# Tuning a minibinder against a transketolase subunit

The target, the C-terminal subunit of transketolase (TktA, tktB) from uncultured marine thaumarchaeote KM3_46_G10, or possibly one domain of it: MARSKVPTVYSDSQEFEIGKGITLRDGNDCTIAATGITVKMALDAAEKLQQDGISCRVIDCFTIKPIDKDILEKSARETGGIVTCEEHNIMGGFGSAVAEVVSESYPVPIRRIGAQDKFGESARDNEIPQLLEKHGITSINIEKTVKDIRSKQ

The starting binder, 90 residues long: MSEEERKRLQEEAARIYEEIEREYGEALRKKLREYGMSDPEEYKKAIEEGQLFELFELIVVVRVMAVKNPGDERLKRLLRILQRIAEALQ

This is the structural model for those sequences.
């Protein structure tokens, strides 16, 4: 192959994998973009929404810095709406980064699910599920939010 | 991808996963539990049978483990194979 004498693809692939999101589930009706422990909630929500005839794309963005701009633009273009879900504060976090990328590439309706705590409330491991529910970070709320964003389209 | 190639990849992924489960056992179980996912024992069968939802879950966790253990090429290889299998099954 005349493209490279050095395995540059190896180095690029490693950086690309870390900075790249993954489409876990295909769908054209809405995108659920999740990170961290909320990815499981997104998968659960998409499965239930499919039973209602709503086919959601689920992407795991993995990192906020760097954020995968290509997967977000493609998902926005192909589904027409994005729900973001994160366990952290929605101000200045994952949802904000998604909104910034999408607004500059392919603007679509965006709804953000995440903590409202401005200073990052600290909790013990056994209290985390209750805090997530308190802030509406749940698969049920993801389902409701997807249905809400679709009703306004 | 042909069905023959997909099944070959499933067999390779299952072998690597078994090694990872044995070596990382407690760490793998802790991470799966943190994400609200199934126990490690469920995922070898899921790979072998092509259970797409469970493959999605495993991809999430294996990617995190590969980042935390960059010297273990088995994790990167497993991740790549799982992604190819999941893509083929969709």
């Amino acid at each position: 192959m005349a493209r490279s004498k050095v395995p540059t693809v190896y180095s690029d692939s490693q950086e690309f994998e870390i900075g790249k999101g993954i489409t876990l589930r295909d769908g054209n009706d809405c995108t659920i973009a999740a990170t961290g422990i909320t990815v499981k909630m997104a998968l659960d929500a998409a499965e239930k929404l499919q039973q209602d005839g709503i086919s959601c794309r689920v992407i795991d963005c993995f990192t906020i810095k760097p954020i995968d701009k290509d997967i977000l633009e493609k998902s926005a273009r192909e589904t027409g709406g994005i729900v973001t879900c994160e366990e952290h504060n929605i101000m200045g976090g994952f949802g904000s980064a998604v909104a910034e990328v999408v607004s500059e590439s392919y603007p679509v309706p965006i709804r953000r699910i995440g903590a409202q705590d401005k200073f990052g409330e600290s909790a013990r491991d056994n209290e985390i599920p209750q805090l997530l529910e308190k802030h509406g970070i749940t698969s049920i709320n993801i389902e409701k939010t997807v249905k809400d964003i679709r009703s306004k389209q | 991808m042909s069905e023959e190639e997909r099944k070959r990849l499933q067999e390779e992924a299952a072998r690597i996963y078994e090694e990872i489960e044995r070596e990382y056992g407690e760490a793998l179980r802790k991470k799966l539990r943190e994400y609200g996912m199934s126990d490690p024992e469920e995922y070898k069968k899921a790979i072998e049978e092509g259970q797409l939802f469970e493959l999605f879950e495993l991809i999430v966790v294996v990617r995190v483990m590969a980042v935390k253990n960059p010297g273990d090429e088995r994790l990167k290889r497993l991740l790549r194979i799982l992604q190819r299998i999941a893509e083929a099954l969709q």

The target site combines a nonpolar patch (Ile22, Leu24, Val39, Leu43, Phe62) with charged neighbors such as Lys40 and Asp44. The binder covers it mainly with helix 4, while its Tyr35 and Met37 reach the target's Gly36, Ile37 and Lys40.

Every structure and binding effect here is a model's prediction, plausible but unmeasured. Each candidate is made from, and compared with, the best design so far, called the incumbent. All swaps are in the binder.

## 1. F56A/V64H

What happens when helix 4 trades a phenylalanine for alanine and a valine for histidine?

Computed binding goes up sharply, making this candidate the incumbent. Ala56 still touches the target's Leu24 and Leu43 but gives up Arg25, and His64 replaces valine against the target's Phe62. The binder's Arg63 gains contact with target Ile18 and a hydrogen bond to the Asp60 backbone, while its Phe53 reaches target Glu47. Less bulk may let the helix settle, or histidine may suit its aromatic partner; neither swap can be credited alone.

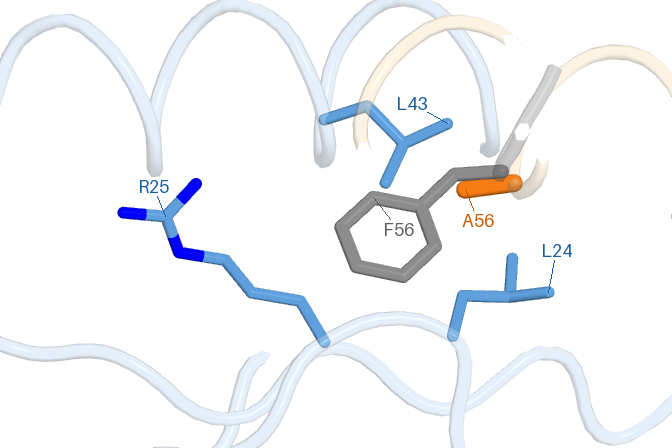
F56A, with the old side chain gray, the new one orange, and target residues Leu24, Arg25 and Leu43 blue. Throughout, dashed lines are the polar contacts of just the one model drawn; some don't hold up in repeat predictions, and the text doesn't count them.

## 2. E57R/H64F

How does helix 4 take a charge reversal at 57 and a phenylalanine at 64?

Computed binding goes down steeply, and no reliable pose emerges. Glu57 forms a salt bridge with the target's Lys40, which arginine would probably repel. Phe64 also removes histidine's polar nitrogens beside target Phe62, so either swap could be responsible.

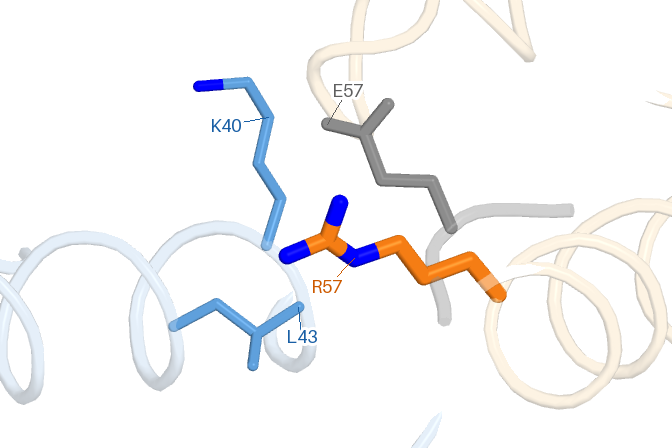
E57R near the target's Lys40 and Leu43.

## 3. E57H/R84K

What about histidine at 57, with a conservative swap in helix 5?

The pair is expected to hurt badly, leaving the binder's placement uncertain. Histidine lacks the negative charge that pairs with target Lys40. Lysine stays positive but lacks the flat guanidinium group of Arg84, which rests against target Tyr10 in the incumbent.

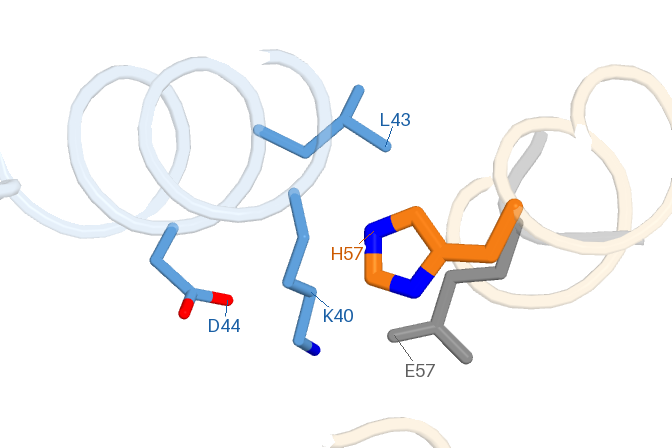
E57H, laid onto the incumbent's pose, with target Lys40, Leu43 and Asp44.

## 4. Y35I/R80Y

Suppose helix 2 loses a tyrosine and helix 5 gains one?

Computed binding goes down a long way, with no dependable docking. In the incumbent, Tyr35 lies against target Gly36 and Ile37, and Arg80 against target Phe16. Branched isoleucine may cover a glycine less well than a flat ring does, though the second swap clouds that inference.

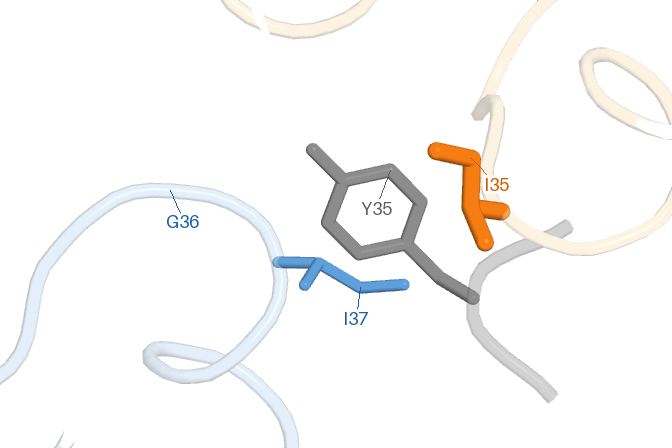
Y35I beside the target's Gly36 and Ile37.

## 5. R84Y

What does tyrosine at 84 do on its own?

It is expected to hurt greatly, and the complex becomes too uncertain to inspect. Arg84's contact with target Tyr10 may depend on positive charge or flexible reach, neither of which a second tyrosine supplies.

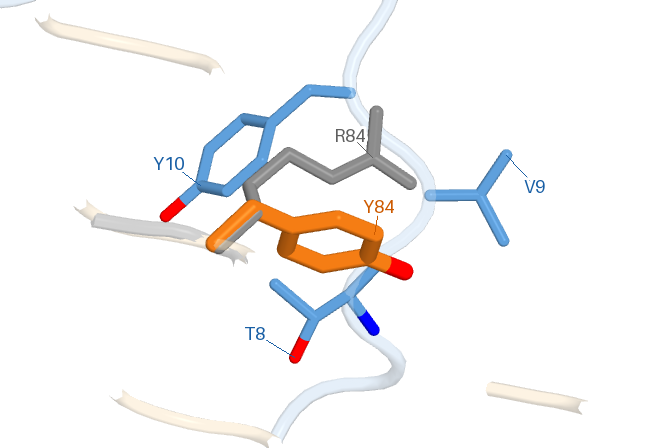
R84Y, laid onto the incumbent's pose, with target Thr8, Val9 and Tyr10.

## 6. R84D/Q90R

How does an acid at 84 fare alongside an arginine at the C-terminus?

Computed binding goes down heavily. Short Asp84 finds no lasting partner in place of target Tyr10. Gln90 touches target Arg25 and hydrogen-bonds to the Asp26 backbone, whereas Arg90 bonds to the backbone of target Thr23. The binder shifts, and helix 4 loses contacts with target Ile18, Ile22 and Leu24, suggesting that peripheral swaps can disturb the center.

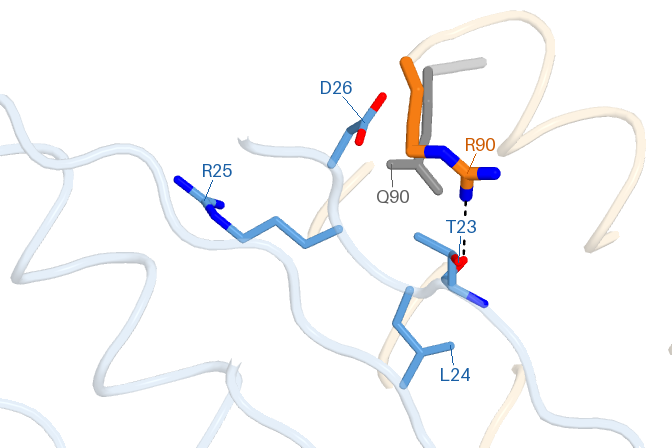
Q90R among the target's Thr23, Leu24, Arg25 and Asp26.

## 7. R80Y

What follows from putting tyrosine at 80 alone?

A large drop in computed binding follows. Arg80 lies against target Phe16, but Tyr80 only grazes target Gln14. The binder moves, gaining contact with target Val39 while losing Glu47 and Ile18. Arginine's length and charge probably suit this spot, and this swap could account for candidate 4's result too.

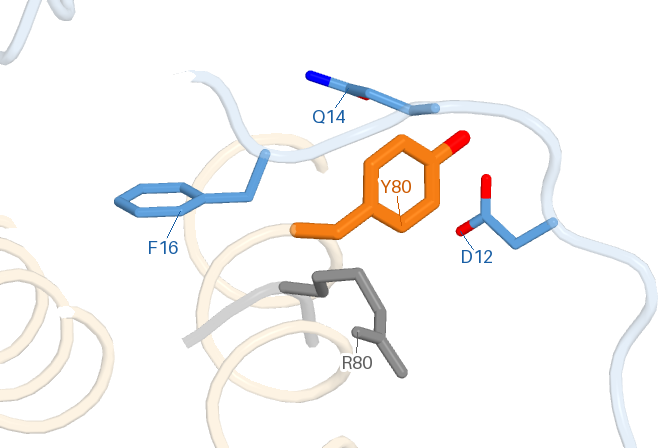
R80Y with the target's Asp12, Gln14 and Phe16.

## 8. V60L/A66L

What do two leucines bring to helix 4?

They are expected to hurt severely, and the model cannot place the binder with confidence. Val60 already meets target Leu24, while Ala66 just brushes target Ile18. Extra bulk at either position may crowd the helix.

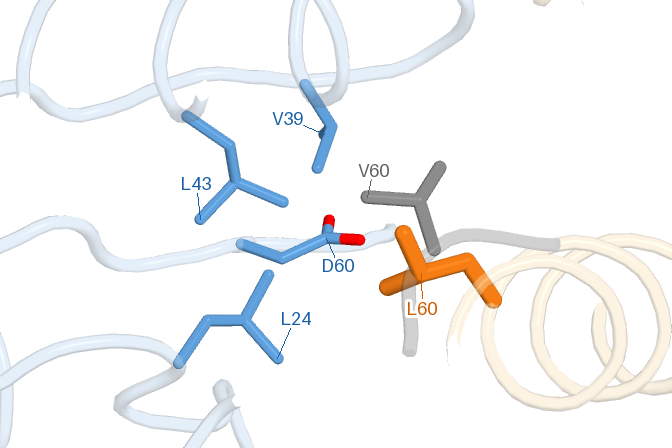
V60L with the target's Leu24, Val39, Leu43 and Asp60.

## 9. E57D/V60M

What if the acid at 57 gets shorter and the side chain at 60 longer?

Computed binding goes far down, without a trustworthy pose. Aspartate keeps the charge but may fall short of target Lys40. Methionine, like leucine, may be too large beside target Leu24. The two effects cannot be separated.

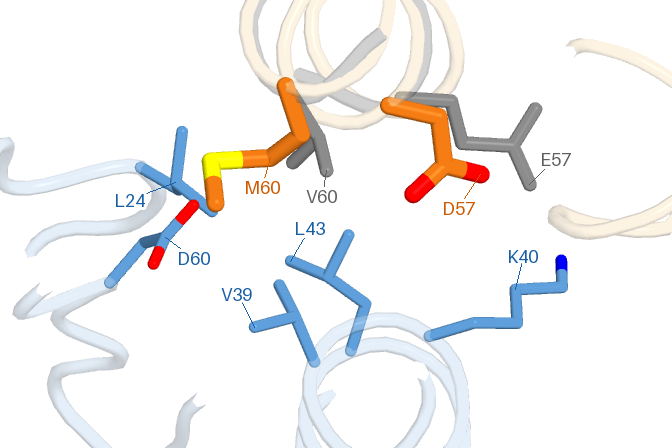
V60M and E57D, laid onto the incumbent's pose, with target Leu24, Val39, Lys40, Leu43 and Asp60.

## 10. M37F/R84Y

How does a phenylalanine in the loop after helix 2 combine with Tyr84?

The combination is expected to hurt substantially, and docking is unresolved. Flexible Met37 lies along target Lys40, where a rigid ring might fit differently. Since R84Y alone has a similar effect, little is learned about Phe37.

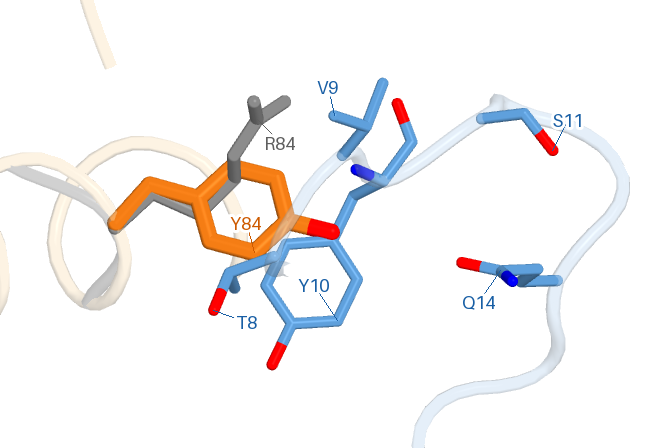
R84Y, laid onto the incumbent's pose, with target Thr8, Val9, Tyr10, Ser11 and Gln14.

## 11. F53Q/A56I

Where do a polar residue at 53 and a branched one at 56 lead?

Computed binding goes down. Gln53 keeps phenylalanine's contact with target Leu43, drops Glu47 and hydrogen-bonds to Asp44. Ile56 touches target Leu24 and Leu43, as alanine does. The binder's Ala66 and Lys76 gain target Phe16, but its Ile59 loses target Ile22 and Leu24, and its Arg63 loses target Ile18. Isoleucine may prop the helix away from the patch.

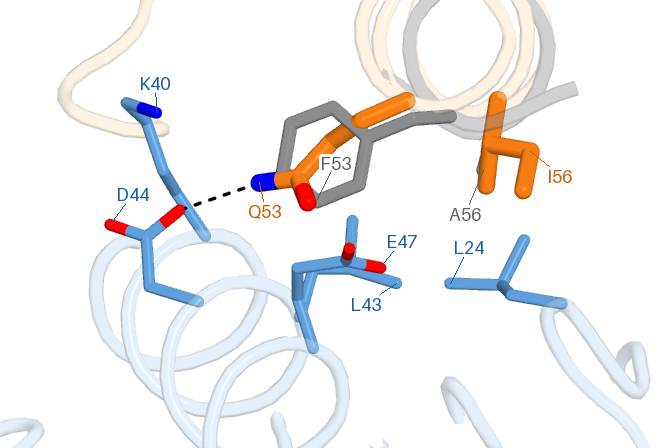
F53Q and A56I with the target's Leu24, Lys40, Leu43, Asp44 and Glu47.

## 12. M37Q/E87W

What comes of glutamine in the loop and tryptophan in helix 5?

Computed binding goes down markedly, and no convincing pose remains. Glutamine is a more polar neighbor for the hydrocarbon stem of target Lys40 than Met37 is. Glu87 has no persistent target partner, so existing contacts say little about tryptophan's role.

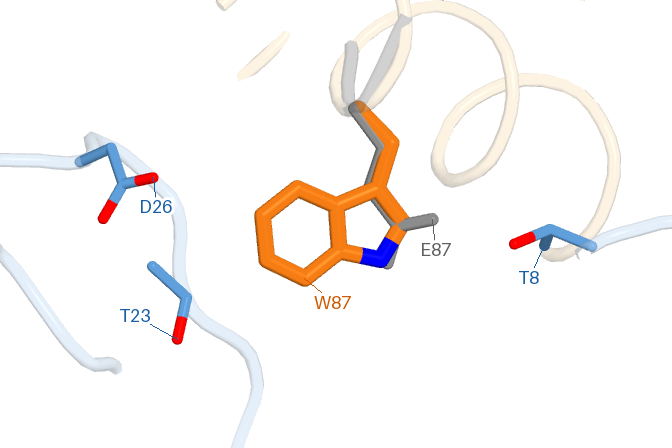
E87W, laid onto the incumbent's pose, with target Thr8, Thr23 and Asp26.

## 13. E57K/R84N

How do lysine at 57 and asparagine at 84 compare with the incumbent?

They are expected to hurt a great deal, again leaving the pose in doubt. Lys57 would bring like charge to target Lys40, and Asn84 offers target Tyr10 neither arginine's reach nor its charge.

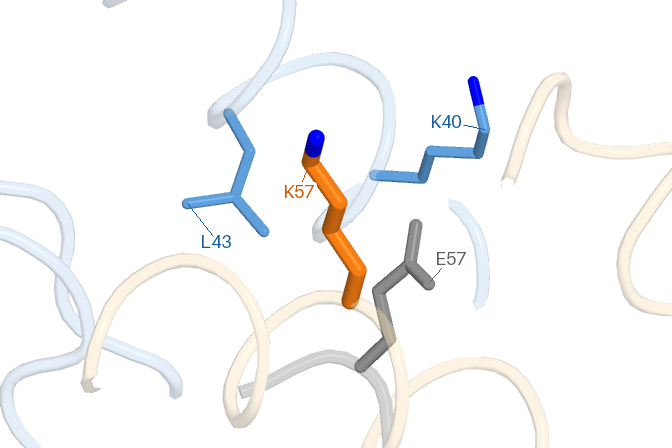
E57K near the target's Lys40 and Leu43.

## 14. F53Q

What does glutamine at 53 do by itself?

Computed binding goes up, and this candidate becomes the incumbent. Gln53 retains target Leu43 and trades phenylalanine's contact with Glu47 for a hydrogen bond to Asp44. An amide plausibly suits this acidic rim, even though binder contacts with target Ile18, Ile37 and Lys40 lapse elsewhere. The comparison points to Ile56 as the liability in candidate 11.

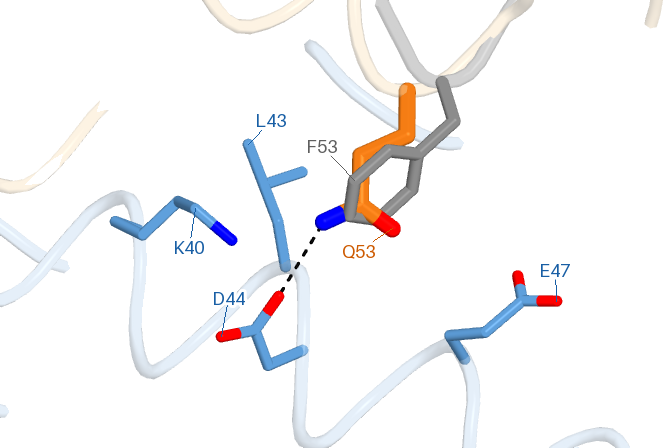
F53Q with the target's Lys40, Leu43, Asp44 and Glu47.

## 15. K30R/S38G

What about arginine in helix 2 and glycine in the following loop?

Computed binding stays about level, so the incumbent stands. Neither position steadily touches the target, before or after. The binder's Met37 regains target Lys40, with no evident benefit.

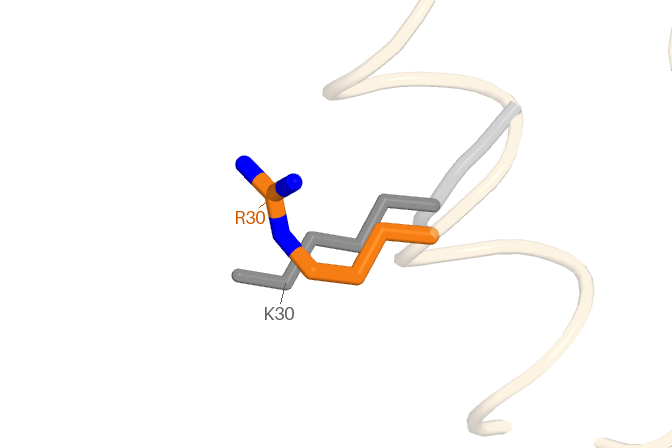
K30R, with no target residue close enough to draw.

## 16. Y35F/L55I

What results from removing a hydroxyl at 35 and moving a branch at 55?

The pair is expected to help, and the candidate takes over as incumbent. Phe35 keeps tyrosine's contact with target Gly36, while position 55 has no steady target partner in either form. The binder's Met37 recovers target Lys40, and its Ala56 loses target Leu24. These contacts do not clearly explain the gain or show which swap supplies it.

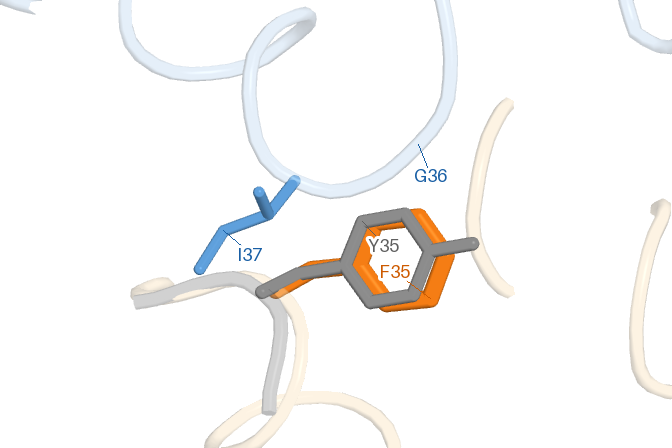
Y35F beside the target's Gly36 and Ile37.

## What the predictions favor

The best design is candidate 16, carrying Y35F/F53Q/L55I/F56A/V64H. Its computed binding is far above the start's, and its interface is confidently predicted.

Its sequence: MSEEERKRLQEEAARIYEEIEREYGEALRKKLREFGMSDPEEYKKAIEEGQLQEIAELIVVVRHMAVKNPGDERLKRLLRILQRIAEALQ

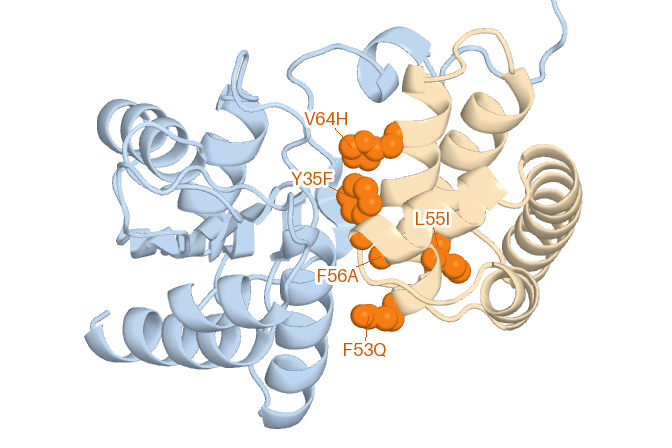
The final complex, with the target pale blue, the binder pale orange, and side chains that differ from the start as orange spheres.

The predictions favor compact nonpolar side chains at the center of binder helix 4: Ala56 on target Leu43, Val60 on Leu24, and Ile59 on Ile22 and Leu24. The binder's Arg63, His64 and Val67 gather around target Phe62, with Arg63 also bonding to the target's Lys20 backbone.

At the rim, they favor an amide at 53 for target Asp44 and glutamate at 57 for target Lys40, although 57 is never swapped alone. A flat ring at 35 covers target Gly36, flexible Met37 meets target Lys40, and Gln90 bonds to the target's Asp26 backbone.

In helix 5, they favor keeping both Arg80 and Arg84. Arg80 ends in a salt bridge with target Asp12, while Arg84's earlier contact with target Tyr10 is not evident in the final model.

The clearest thing to avoid is tyrosine at 80 or 84. On the weaker evidence of paired swaps, the predictions also disfavor added bulk at 56 or 60 and any replacement tried for Glu57.